Mutating a nanobody against a DUF4334 domain-containing protein

The target is a DUF4334 domain-containing protein from Actinomycetes, possibly a single domain of it: MCRALDKSGWYGKTFHSTMDAEPLICRAEDGTLFSDVELGGGKATLWNIEFRGEVTATMVYDGRAVFDHFKRLDDNTLMGIMNGRPELVLAGGEFFYFLLERV

The starting nanobody, numbered sequentially along its chain: QVQLVESGGGLVQAGGSLRLSCAASGYTSSTNYMGWFRQAPGKEREGVAAMKLSDGRQLYADSVKGRFTISRDKGKNTVYLQMDSLKPEDTATYYCAAIEPGGGVSAVSQWGQGTQVTVSS

A model of the two together, with the target as the first chain:
Amino acid sequence: MCRALDKSGWYGKTFHSTMDAEPLICRAEDGTLFSDVELGGGKATLWNIEFRGEVTATMVYDGRAVFDHFKRLDDNTLMGIMNGRPELVLAGGEFFYFLLERV
Amino acid sequence: QVQLVESGGGLVQAGGSLRLSCAASGYTSSTNYMGWFRQAPGKEREGVAAMKLSDGRQLYADSVKGRFTISRDKGKNTVYLQMDSLKPEDTATYYCAAIEPGGGVSAVSQWGQGTQVTVSS
């Protein structure tokens, strides 16, 4: 998954509701945005999940063993940590850290 | 590839202050944020502060808002973290991070080696 993100044109995520989220919005070469359900393994849901002693909103992917833990940095910005099986989520032994800005 | 070197860590009493520096060298034209993260033993690395390089917008975690200030040397790729009113729970290894764009999402592309901050009660 991490290598595919480097080359996938990953743009962001869409949050419609706690039971309806799209983890991989990508930009095609022509500039259009789409939800890449094949790369993302479907859609996602949001739950409150404990990770290392802290409970945060977490995106749970429908078709991959991947969990994105979110922490708020401000009203328009989240920090995310992609968690899951090490072979799926670690690069060089490090978690993948990302920022999401509200558009 | 950007290289990041942190400095300024140390031992300080609660209520005290420290200023961390992060010197960035190498090619940095693709970086859109510079940020500070921290990690205490047994805990997950967490974001502390970040600055958008294009306009200077500052972001802070709620736990440090009002106590920490991120700033930048205008002529250089050096980012600072002024840490005031330090508390024992601020004890951690502090990492500088270069954050690069991916459309509407930005990801850490490079970490520094870390500098230890220890706040004693």

All structures and binding effects described here are computed, not measured.

1. With G103K and A107L in the binder's CDR3, predicted affinity matches that of the starting design. G103 only grazes target W10 and Y11, whereas the lysine rests against target G9. The leucine keeps alanine's contact with target F96 and also reaches F98. The added contact brings no net gain, so the starting sequence remains the working design.

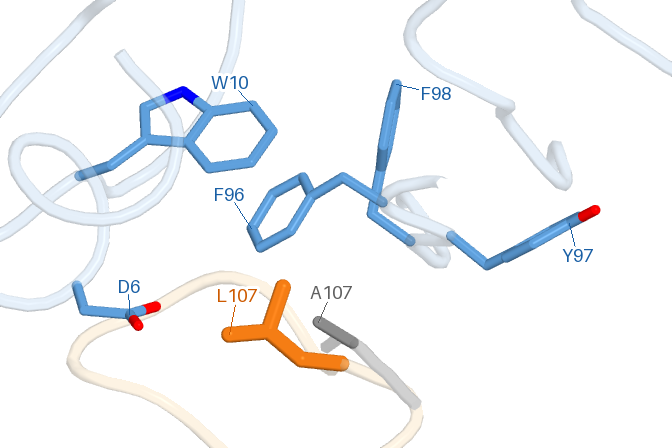
A107L beside target W10, F96 and F98, with the old side chain in gray, the new one in orange and target residues in blue. Only one of the repeated predictions is pictured each time, with dashes for its possible hydrogen bonds; the text counts only contacts that most of the models share.

2. The computed effect of V105I on binding is neutral. This CDR3 valine nestles among target W10, Y11, F98 and L100 and makes a backbone hydrogen bond with Y11. Isoleucine retains only the packing on W10 and L100, and the contacts do not explain why the losses cost nothing. The valine stays.

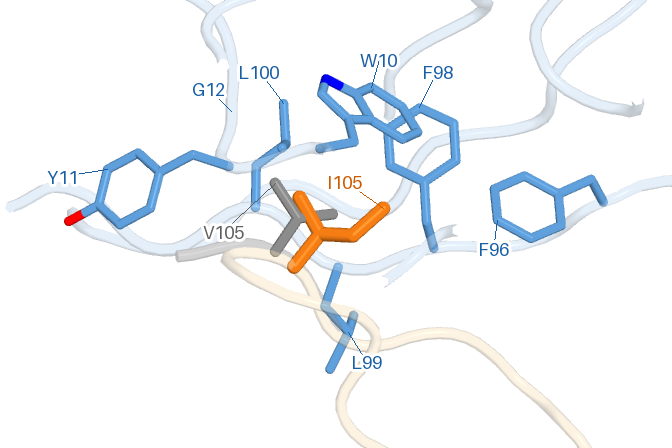
V105I among target W10, Y11, F98 and L100.

3. The G104A form is predicted to perform better than the working design. Glycine offers only a backbone hydrogen bond to target Y11. Alanine keeps it, bonds to the backbone of target E101 as well, and packs on Y11, while binder R57 gains a salt bridge with target D74. The methyl group plausibly fills a little space and steadies CDR3. G104A joins the working design.

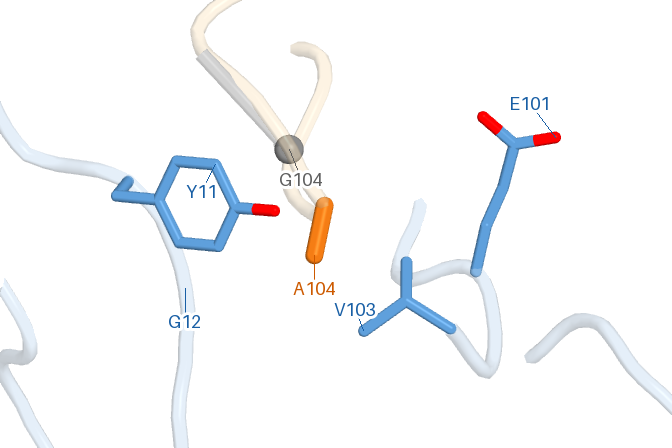
G104A with target Y11, G12, E101 and V103.

4. With R57L and S106G, predicted affinity is lower than the working design's. The variant has no reliable pose, so we can read only the old contacts. In CDR2, R57 forms salt bridges with target D74 and E101 and a hydrogen bond with T77, which a leucine side chain cannot do. In CDR3, S106 bonds backbone to backbone with target L99, a pairing that flexible glycine might loosen. Either could be responsible, and neither is kept.

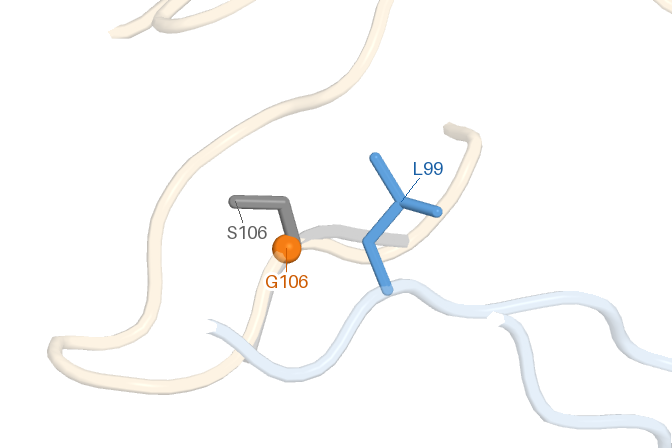
S106G next to target L99.

5. The modelled effect of A104I and S106L is strongly negative, and the binder's placement becomes uncertain. Both original residues hydrogen-bond to the target's backbone, A104 at Y11 and E101 and S106 at L99. Bulky, branched side chains may hinder so close an approach, though we cannot separate their effects. Both are dropped.

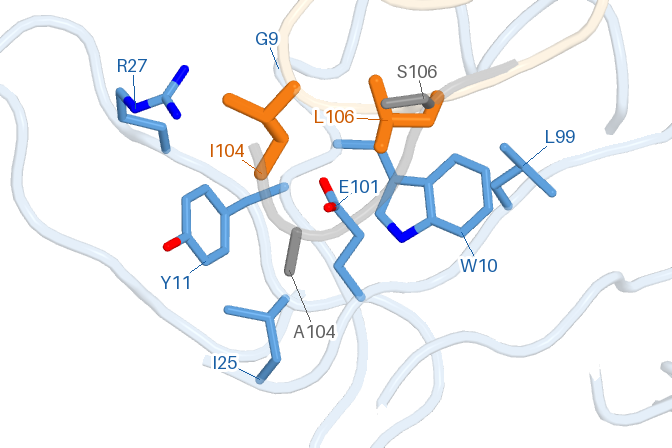
A104I and S106L laid onto the earlier design's pose, near target Y11, L99 and E101.

6. The form carrying G102N and V105A is expected to perform on a par with the working design. N102 packs on target F96, where glycine merely brushed W10, Y11 and R27. A105 still touches target W10 and F98 but gives up Y11, G12 and L100. Binder A104 gains packing on W10, yet both 104 and 105 lose their backbone bonds to Y11, and the salt bridges from binder R45 to target E94 and binder R57 to target D74 disappear. The contacts leave the tie unexplained, and the working design stands.

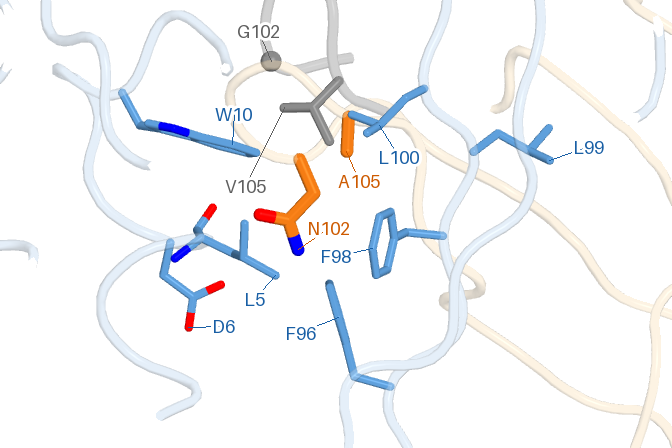
V105A and G102N with target W10, F96 and F98.

7. G103W with S106I gives far lower predicted affinity. No dependable pose emerges. Tryptophan puts a large ring where glycine only skims target Y11, and isoleucine puts a branch beside the backbone bond to target L99. Either might crowd CDR3, and both are discarded.

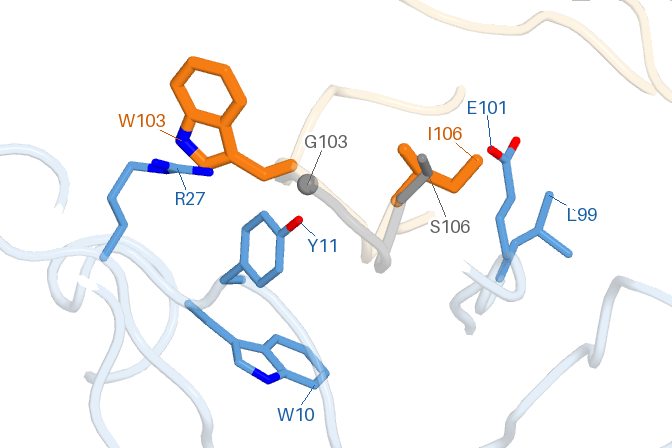
S106I and G103W near target W10, Y11, R27 and L99.

8. Together, I99L and A104M have a neutral computed effect. At CDR3 position 99, leucine packs on target L99 just as isoleucine does. M104 preserves the backbone bonds to target Y11 and E101 and extends its packing from Y11 to G12, K13, L100 and V103. A long, flexible side chain evidently can fit here, but the pair offers no advantage and is set aside.

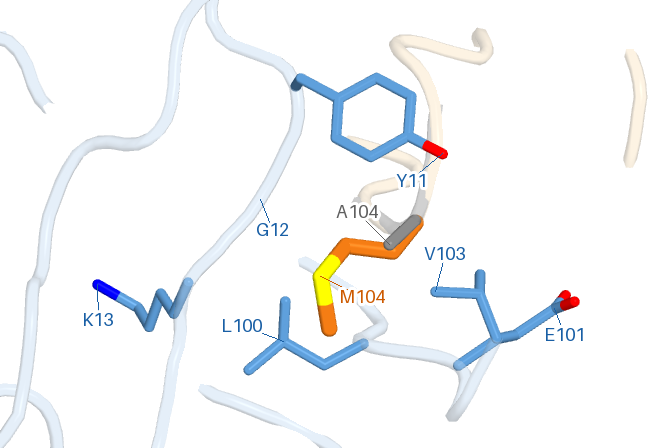
A104M with target Y11, G12, K13, L100 and V103.

9. The form with Y33W and I99L is predicted to perform far better than the working design. In CDR1, tyrosine packs on target L99 and E101 and hydrogen-bonds to E101, while tryptophan packs on L99 alone. Binder L99 keeps its contact with that same target leucine, and binder G102 gains a backbone hydrogen bond to target R27. The broader ring may cover the leucine better. Round 8, where I99L came with no gain, also hints at W33, but neither mutation is tested alone. Both are carried forward.

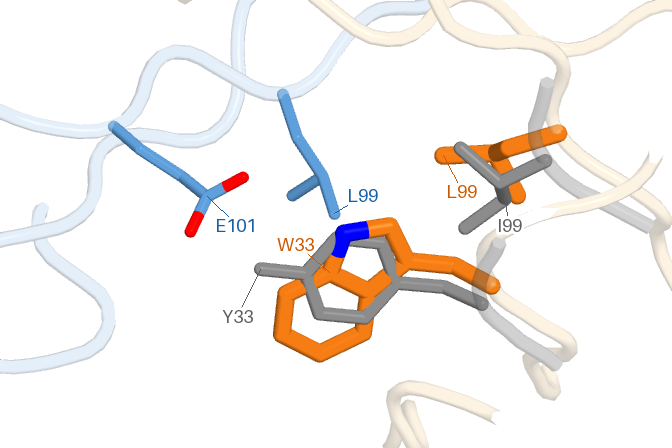
Y33W and I99L against target L99 and E101.

10. With D55N and G102M, predicted affinity falls far below the working design's. CDR2 position 55 makes no lasting target contact as either residue. M102 packs on target L5, D6, W10 and F96, but the backbone bond to R27 is gone. Binder R45 also loses its salt bridge with target E94, and binder A104 and V105 lose packing on target V103 and G12, respectively. The binder may have shifted at the expense of existing contacts. The pair is rejected.

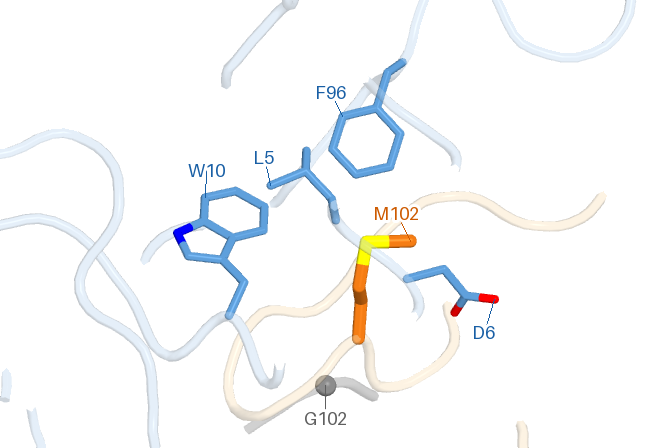
G102M with target L5, D6, W10 and F96, the old binder laid onto the new pose.

11. The modelled effect of P101Y with G102M is positive. Binder P101 has no steady contact, and tyrosine only grazes target R27. This time M102 packs on target L5 and W10 while retaining the backbone bond to R27. The gain comes despite binder E44 nearing the like-charged target E54. Comparison with round 10 suggests that methionine's value depends on its partner mutation, and removing proline may let the loop seat it properly. Both enter the working design.

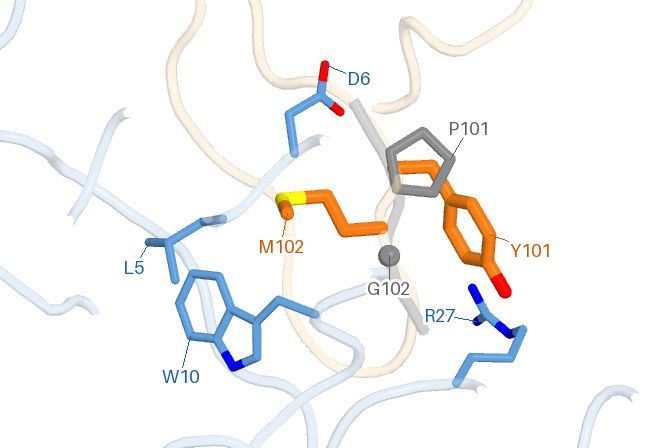
G102M and P101Y with target L5, D6, W10 and R27.

12. The W33F and M102D form is expected to perform far worse than the working design. F33 packs on target L99 and E101, as W33 now does. D102 only brushes target W10 and Y11, giving up methionine's packing and the bond to R27. Binder A104 and V105 stop packing on Y11, and V105 loses its backbone bond there, though it gains target L100. A charge on this largely hydrophobic patch is a plausible cause, but the smaller ring at 33 may contribute. Neither is retained.

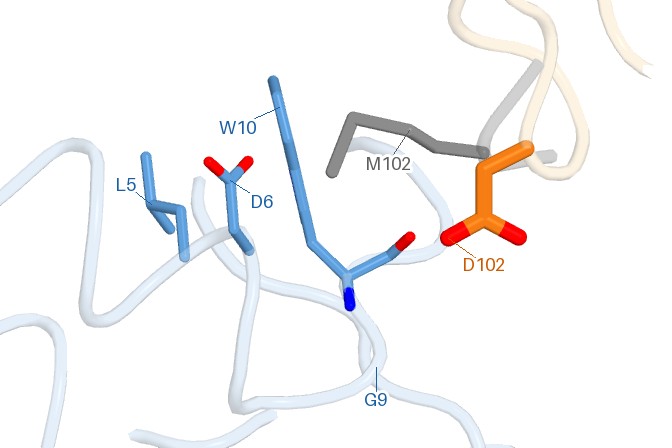
M102D near target L5, D6, G9 and W10.

13. S106M with V108F yields far lower predicted affinity. The model cannot settle on a pose. The original residues pair with the backbone of a target strand, S106 at L99 and V108 at Y97, and V108 also packs on Y97. Larger side chains could push the chains apart, so the working design keeps serine and valine.

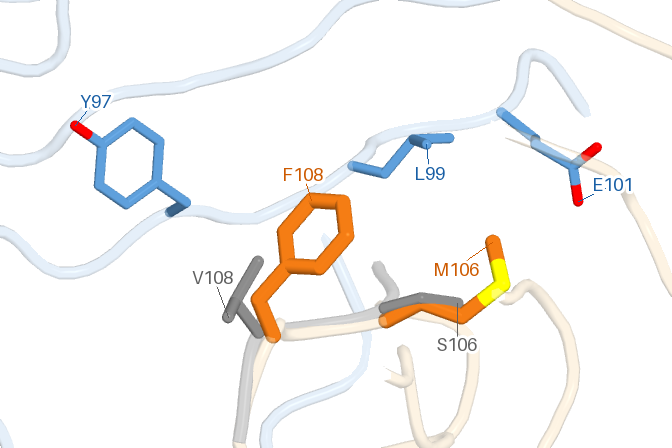
S106M and V108F beside target Y97, L99 and E101.

14. The computed effect of G103S and A104V is strongly negative. S103 loses glycine's faint contact with target Y11 and R27. V104 only skims target Y11, G12 and L100, without alanine's backbone bonds. Binder M102 also loses target L5 and R27, and binder V105 its bond to Y11. Valine, like the isoleucine of round 5, branches right next to the backbone and may obstruct pairing, although serine could share the blame. Both are dropped.

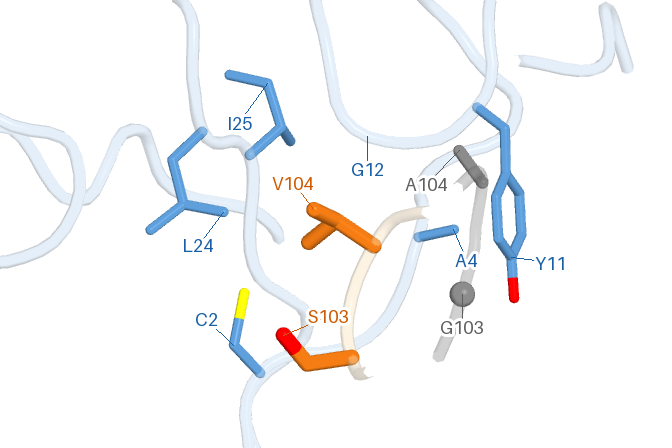
A104V and G103S near target Y11, G12, L24 and I25, the old binder laid onto the new pose.

15. The form with L59N and Y101R is predicted to perform far worse than the working design. In CDR2, position 59 trades packing on target T77 for packing on L73 and a hydrogen bond to D74. R101 makes no steady contact, where tyrosine grazed target R27. Binder W33 gains a hydrogen bond to target E101, and binder V105 packs on target L100. These contacts do not explain so large a fall, and neither mutation is kept.

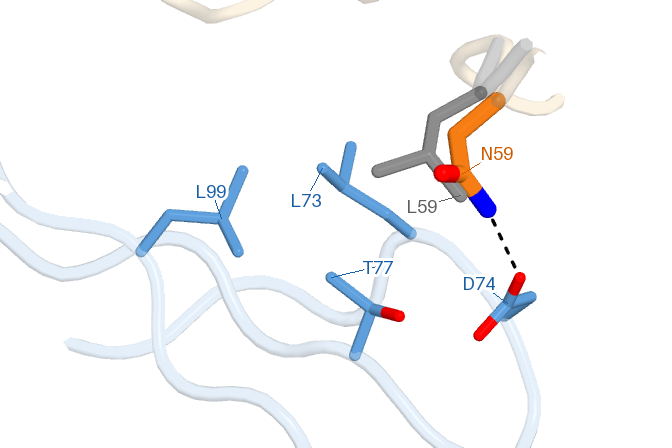
L59N with target L73, D74 and T77.

16. With M102Q and A104L, predicted affinity is far lower than the working design's. L104 reproduces alanine's backbone bonds and its packing on target Y11 and V103. Q102 still packs on target W10 but loses L5 and the bond to R27. The visible losses point to the polar glutamine, though a cost from leucine cannot be excluded. The working design is unchanged.

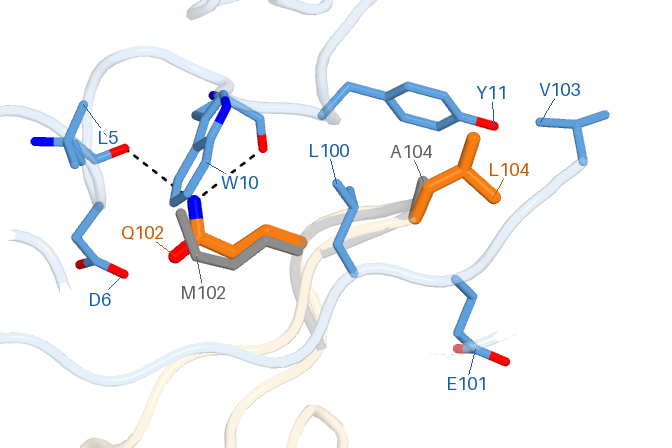
A104L and M102Q with target L5, W10, Y11 and E101.

17. On its own, G103W has a strongly negative modelled effect. The variant has no trustworthy pose. Glycine hardly touches target Y11 and R27, and lysine was tolerated in round 1, so the likely problem is the rigid bulk of tryptophan. This mutation could also account for round 7 without any help from S106I. Glycine stays.

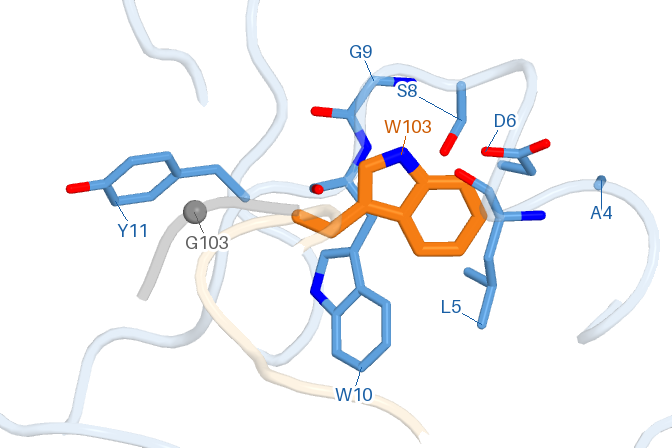
G103W laid onto the earlier design's pose, near target L5, G9, W10 and Y11.

The best design is the one from round 11, carrying Y33W, I99L, P101Y, G102M and G104A. It has a confidently modelled interface and is predicted to bind far better than the start: QVQLVESGGGLVQAGGSLRLSCAASGYTSSTNWMGWFRQAPGKEREGVAAMKLSDGRQLYADSVKGRFTISRDKGKNTVYLQMDSLKPEDTATYYCAALEYMGAVSAVSQWGQGTQVTVSS

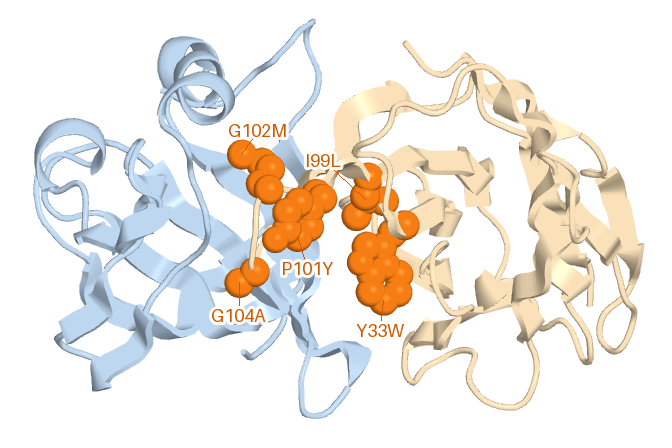
The whole final complex, with the target in pale blue, the binder in pale orange and the side chains that differ from the start as orange spheres.

The predictions favor a binder whose CDR3 lies close along the target, with positions 104, 105, 106 and 108 making backbone bonds to target Y11, E101, L99 and Y97. Alanine is the preferred residue at 104, with methionine tolerated, and small or medium hydrophobic residues suit 105 and 107. Serine at 106 and valine at 108 are the safest choices, although their replacements always came with another mutation. Around this stretch, the favored combinations are W33 with L99 over the target's L99, and Y101 with M102, whose side chain covers target L5 and W10 while its backbone bonds to R27.

Outside these loops' hydrophobic contacts, the models pair binder K52 and R57 with target E101, and binder L59 with target T77. In the framework, which no round alters, F37 and W111 pack on target Y97, while E44 and E46 form salt bridges with target K71, R45 with E94, and D62 with R72.

The predictions argue most directly against tryptophan at binder position 103. Paired mutations also suggest avoiding valine or isoleucine at 104, aspartate or glutamine in place of M102, and the loss of R57 or L59. Throughout, extra contact alone is a poor guide, and the favored designs add hydrophobic packing while leaving the backbone pairing intact.